# Antibody variants against a Methanobrevibacter ASCH domain-containing protein

Target, the ASCH domain-containing protein from Methanobrevibacter: MISLGFNNEFVNPVKEGVKTSTIRKHFNGKIGDKIAAYNADLFLPSFTNRSKSFGYIKITQILYIRFDEIDKEVARTEGYLHEDILKEDLYAIYDDELKDSTLLYYIQFEFIPLEQEDDTDESAE

Starting antibody Fv, with heavy (H:) and light (L:) chains each numbered sequentially: VH: EVQLVESGGGLVQPGRSLRLSCAASGFTIKSYSMNWVRQAPGKGLEWVSGIWSYNGKGSYADSVQGRFTISRDNGKNSLYLQMNSLRAEDTALYFCAKIPIELVSQVGMDVWGQGTMVTVSS VL: QSELTQPRSVSGSPGQSVTISCTGSSSVIGWLSFVHWYQQHPGKAPKLLISGNDNRPSGVPDRFSGSKSGNTASLTISGLQAEDEADYYCQSYDDVSGTKVFGTGTDVTVL

All structures and outcomes here were computed by predicting and scoring the interface, and none was confirmed by experiment.

## Step 1: H:W52M

The first change replaced the tryptophan at H:52, in CDR-H2, with a flexible methionine. The starting antibody could not be placed reliably on the target, so H:W52 had no assignable contacts. The variant scored below this parent sequence and was set aside. Its placement was also uncertain. Methionine preserves hydrophobicity but not a broad, flat ring, so shape may have mattered.

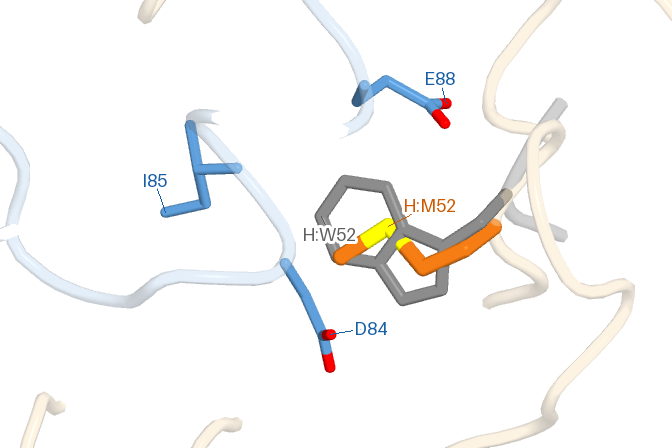
H:W52M with target D84, I85 and E88, showing the old side chain in gray, the new one in orange and target residues in blue. The close-ups each come from a single predicted structure, whose polar contacts are dashed; some don't hold up in repeat predictions, and the text doesn't count them.

## Step 2: H:Y54G

Further along CDR-H2, H:Y54, whose partners were likewise unknown, became glycine. Predicted affinity fell, and no dependable binding mode emerged. Glycine removes the whole side chain and loosens the backbone, and either effect could have been costly.

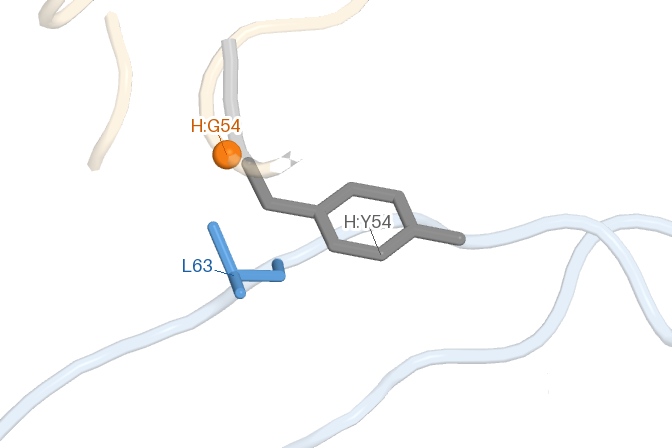
H:Y54G with target L63, the old binder overlaid on the new pose.

## Step 3: H:Y54D

The same tyrosine was changed to aspartate, which is short and negatively charged. This variant scored below the parent sequence, with its position still unresolved. Losing the aromatic ring was a possible cause shared with the glycine variant.

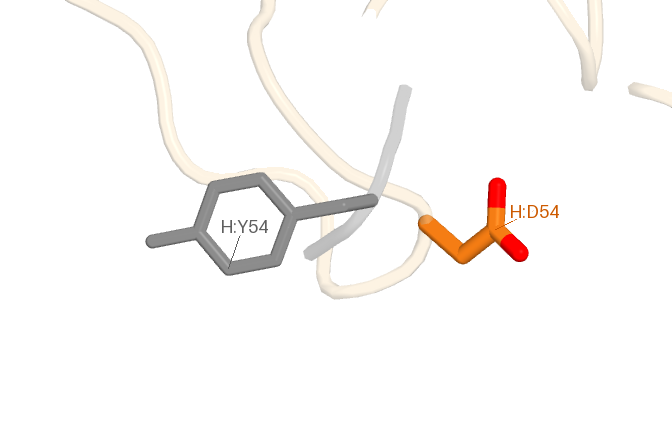
H:Y54D with the old binder overlaid on the new pose and no target residue near enough to draw.

## Step 4: L:S33D

In CDR-L1, the small, neutral L:S33, which had no established contacts, became aspartate. Predicted affinity dropped. The complex remained too uncertain to show whether the added charge disturbed the interface or the loop itself.

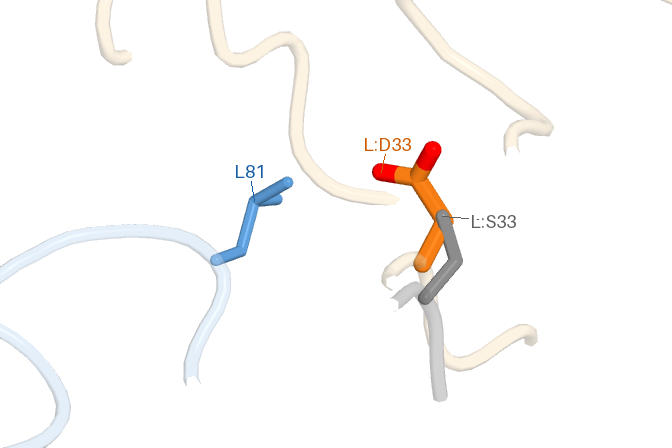
L:S33D with target L81.

## Step 5: H:S33M + H:W52Y

This step lengthened H:S33 in CDR-H1 to methionine and gave H:W52 the smaller ring of tyrosine. Neither original residue had known partners. Together the changes scored below the parent sequence. The antibody still lacked a settled position, and the loss could not be assigned to either change alone.

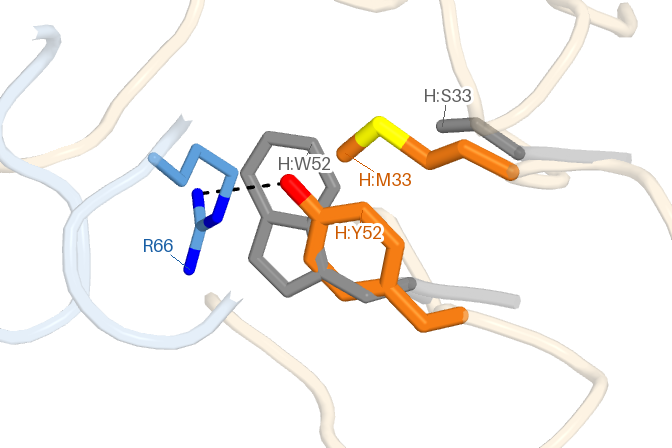
H:S33M + H:W52Y with target R66, the old binder overlaid on the new pose.

## Step 6: H:S105K + L:S33M

Two serines with undetermined contacts were enlarged, H:S105 in CDR-H3 to a positively charged lysine and L:S33 to methionine. Predicted affinity fell. Long side chains can crowd places where serine fits, but there was no trustworthy geometry against which to check that idea.

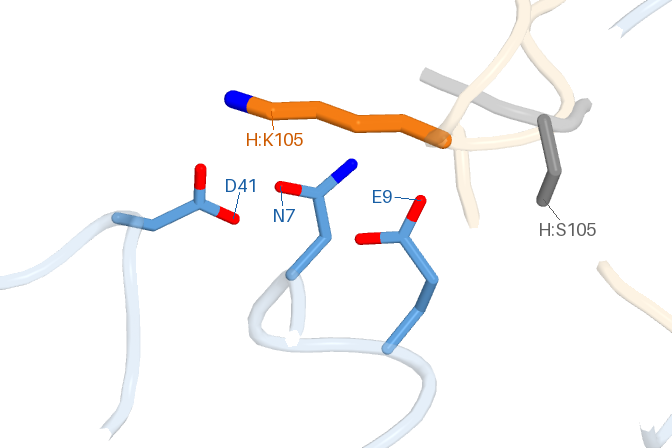
H:S105K with target N7, E9 and D41, the old binder overlaid on the new pose.

## Step 7: H:Y32F + H:W52Y

Here tyrosine at H:52 was paired with removal of the hydroxyl from H:Y32 in CDR-H1, another residue without assigned partners. The pair scored below the parent sequence and left the binding mode unclear. Both variants containing H:W52Y had now lost ground, which cast suspicion on that change without isolating it.

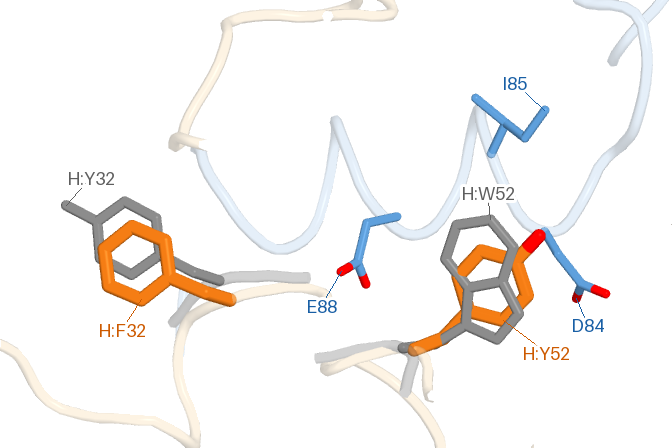
H:Y32F + H:W52Y with target D84, I85 and E88.

## Step 8: L:N55A

L:N55 in CDR-L2, whose contacts were also undefined, was trimmed to alanine. Predicted affinity declined. An asparagine amide can form hydrogen bonds within a loop or across an interface, but the model was too uncertain to show either role.

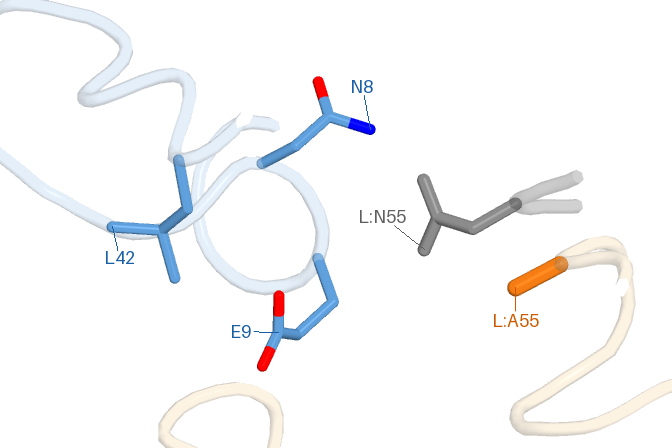
L:N55A with target N8, E9 and L42.

## Step 9: H:W52N

H:W52 was next exchanged for the much smaller, polar asparagine. The result scored below the parent sequence, again without reliable contacts. Since neither a hydrophobic nor a polar replacement had matched tryptophan, its large ring was plausibly the useful feature.

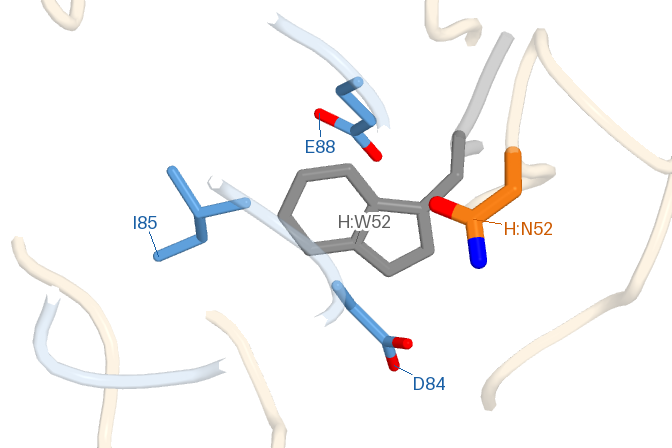
H:W52N with target D84, I85 and E88.

## Step 10: H:Y54I

Isoleucine put a branched, nonpolar side chain in place of H:Y54. Predicted affinity fell, and the placement stayed doubtful. Hydrophobicity alone apparently could not stand in for tyrosine.

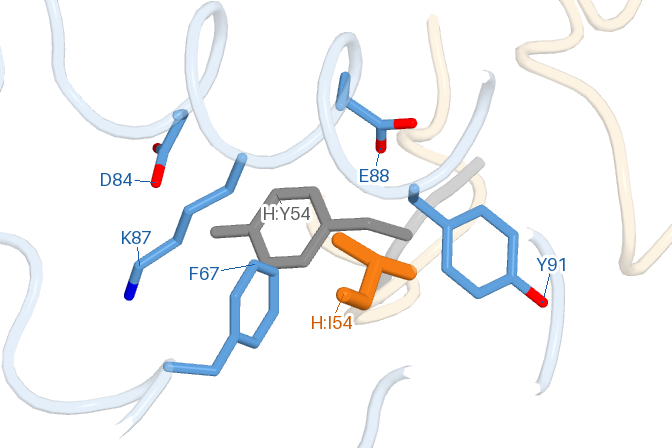
H:Y54I with target F67, D84, K87, E88 and Y91.

## Step 11: H:Y54R

Arginine brought length and positive charge to the same position. It scored below the parent sequence, which was still the starting antibody, and gave no dependable contacts. Glycine, aspartate, isoleucine and arginine differ widely, so the simplest inference was that each lacked something supplied by tyrosine's ring or hydroxyl.

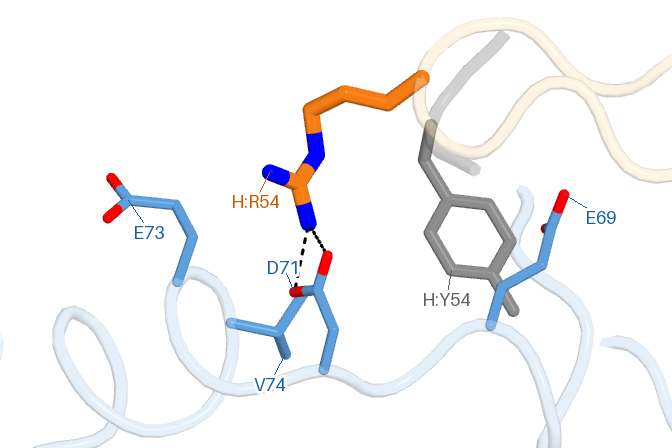
H:Y54R with target E69, D71, E73 and V74, the old binder overlaid on the new pose.

## Step 12: L:W31Y

In CDR-L1, L:W31, which had no assignable partners, became tyrosine, a smaller aromatic residue tipped with a hydroxyl. Predicted affinity rose sharply, and the variant became the parent sequence.

The model now placed the antibody well enough for contacts to be read. L:Y31 formed a hydrogen bond with target E16 and rested against target V18. Tyrosine probably suited this mixed surface because its hydroxyl can donate to a carboxylate while its ring covers a nonpolar neighbor. Tryptophan can also donate a hydrogen bond, but its bulk and geometry may have prevented the same fit.

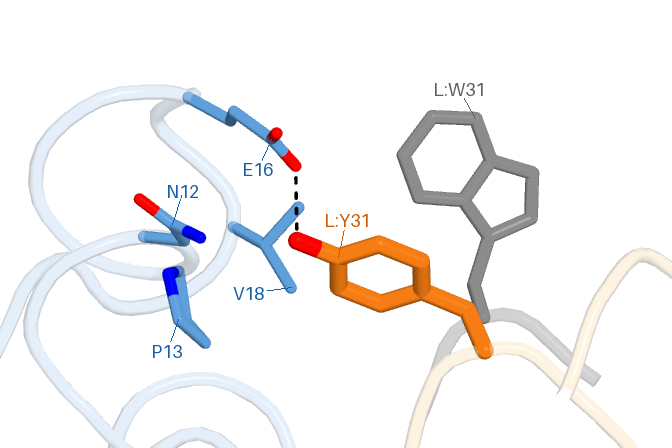
L:W31Y with target N12, P13, E16 and V18.

## Step 13: H:S105P + L:F34L

In the new parent sequence, H:S105 lay against target I85, and L:F34 in CDR-L1 lay against target E9. They became proline and leucine, respectively. The pair scored below the parent sequence and was not kept.

H:P105 touched target E9, F10, Y80 and D89, while L:L34 only grazed E9. Proline restricts the backbone and removes its amide hydrogen, which may have disfavored the loop's preferred shape. Alternatively, the loss of phenylalanine's broad face may have been responsible. The two effects were not separated, but a wider set of contacts at one position clearly did not guarantee a better design.

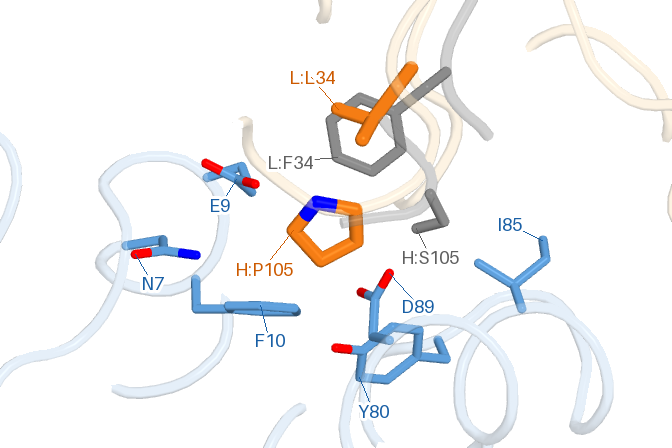
H:S105P + L:F34L with target N7, E9, F10, Y80, I85 and D89.

## Step 14: L:Y93F

L:Y93 in CDR-L3 sat against target L81, H82 and I85, and changing it to phenylalanine removed only its hydroxyl. The variant scored above the parent sequence, so the change was carried forward alongside L:W31Y.

L:F93 kept the same partners, and elsewhere H:V104 in CDR-H3 gained packing against target N7 and F10. A hydroxyl is costly to bury without a hydrogen bond, so a plain ring probably suited the leucine and isoleucine of this patch better. The new heavy-chain contacts suggested that a small adjustment across the interface might also have helped.

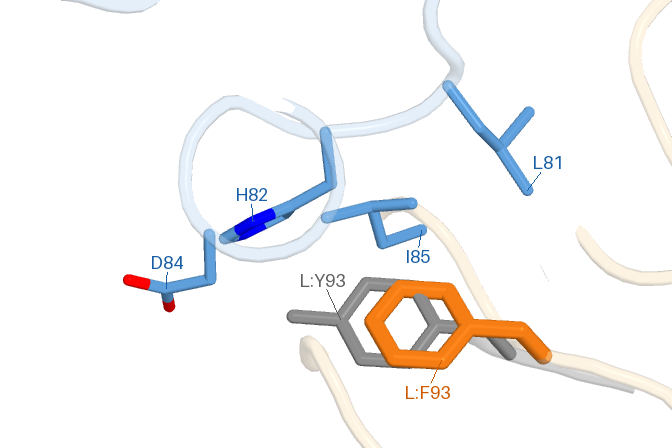
L:Y93F with target L81, H82, D84 and I85.

## Step 15: H:V104Y

H:V104, now in contact with target N7 and F10, was enlarged to tyrosine. Predicted affinity was essentially unchanged, and the parent sequence retained valine.

H:Y104 kept both partners and also reached target I93. Elsewhere, H:K30 gained a salt bridge to target D96, while a backbone hydrogen bond between H:S105 and target D89 disappeared. These gains and losses may have roughly cancelled, leaving the larger ring tolerated but of no net benefit.

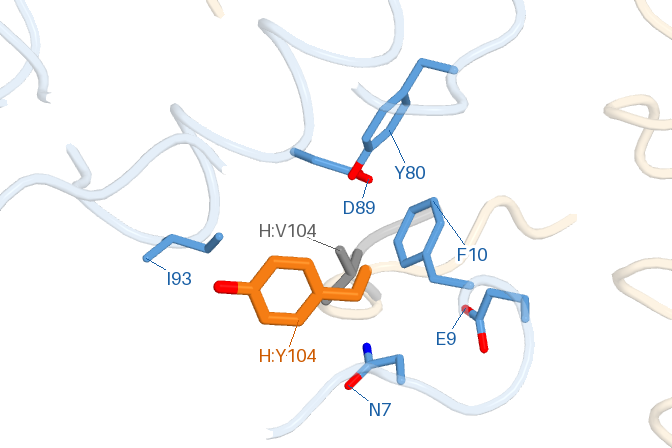
H:V104Y with target N7, E9, F10, Y80, D89 and I93.

## Step 16: H:L103R + H:V104I

Two neighbors in CDR-H3 changed together. H:L103, which only brushed target D89, became arginine, and H:V104, which rested on target N7 and F10, became isoleucine. Predicted affinity rose, and both changes were kept.

The contacts did not explain the gain. H:R103 made only glancing contact with target N7, H:I104 had no consistent partner, and the backbone hydrogen bond between H:S105 and target D89 was lost. Arginine may have complemented the acidic surface from a distance, or the pair may have altered the loop's shape. Neither change was tried alone, so neither could take the credit.

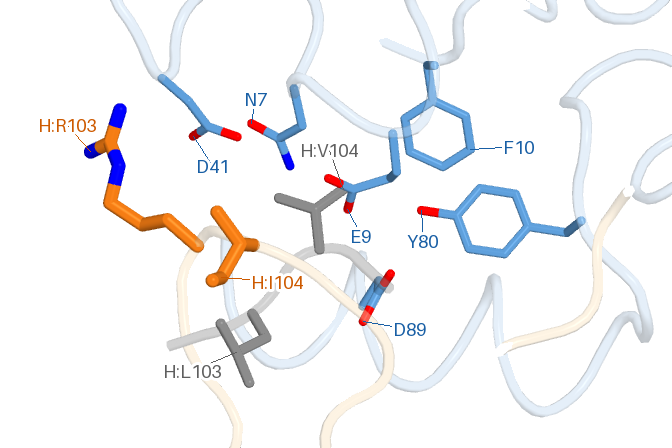
H:L103R + H:V104I with target N7, E9, F10, D41, Y80 and D89.

## The resulting design: L:W31Y + L:Y93F + H:L103R + H:V104I

The variant from step 16 was the best of the series. It scored far above the starting antibody, and its interface was predicted with confidence.

Final sequence: VH: EVQLVESGGGLVQPGRSLRLSCAASGFTIKSYSMNWVRQAPGKGLEWVSGIWSYNGKGSYADSVQGRFTISRDNGKNSLYLQMNSLRAEDTALYFCAKIPIERISQVGMDVWGQGTMVTVSS VL: QSELTQPRSVSGSPGQSVTISCTGSSSVIGYLSFVHWYQQHPGKAPKLLISGNDNRPSGVPDRFSGSKSGNTASLTISGLQAEDEADYYCQSFDDVSGTKVFGTGTDVTVL

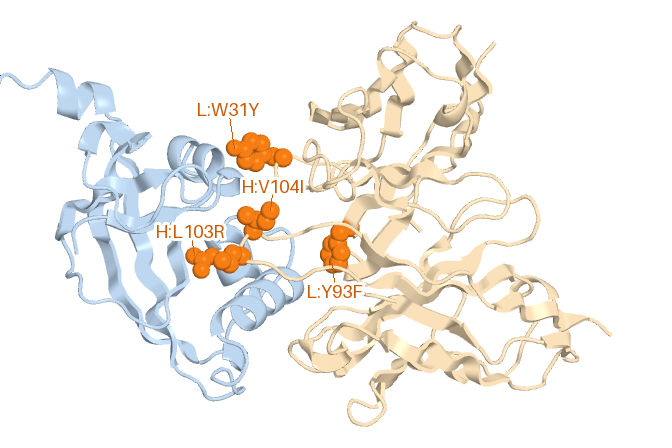
The whole final complex, with the target in pale blue, the binder in pale orange and side chains that differ from the start as orange spheres.

## What this target wants from a binder

The predictions favored aromatic side chains matched to an acidic surface broken by nonpolar patches. In the final model, H:W52 lay against the target helix at D84, I85 and E88. H:S53 hydrogen-bonded to target E88 through both backbone and side chain, and touched Y91. H:Y54 contacted target F67, D84, K87, E88 and Y91, with a hydrogen bond to D84 and a backbone hydrogen bond to E88. This arrangement offered a plausible reason to retain H:W52 and H:Y54, although their replacements were all assessed before the antibody had a reliable placement.

On the light chain, the preferred ring depended on its neighbors. Tyrosine at L:31, the single change with a large predicted gain, covered target P13, E16 and V18 and hydrogen-bonded to E16. Phenylalanine was preferred at L:93, against target L81, H82 and I85. A hydroxyl thus appeared useful where it had an acceptor and unhelpful on a mostly nonpolar patch. Around these rings, L:L32 contacted target V18, G79 and L81, L:D95 also met L81, and L:F34 rested on target E9.

In CDR-H3, H:I101 touched target A92 and H:S105 touched target Y80. The predictions favored H:R103 and H:I104 as a pair despite their sparse contacts, while tyrosine at H:104 brought no advantage.

The predictions argued against giving up the rings at H:52 and H:54, placing aspartate at L:33 or trimming L:N55 to alanine. They also leaned against replacing H:S105 or L:F34, though that evidence came only from paired changes.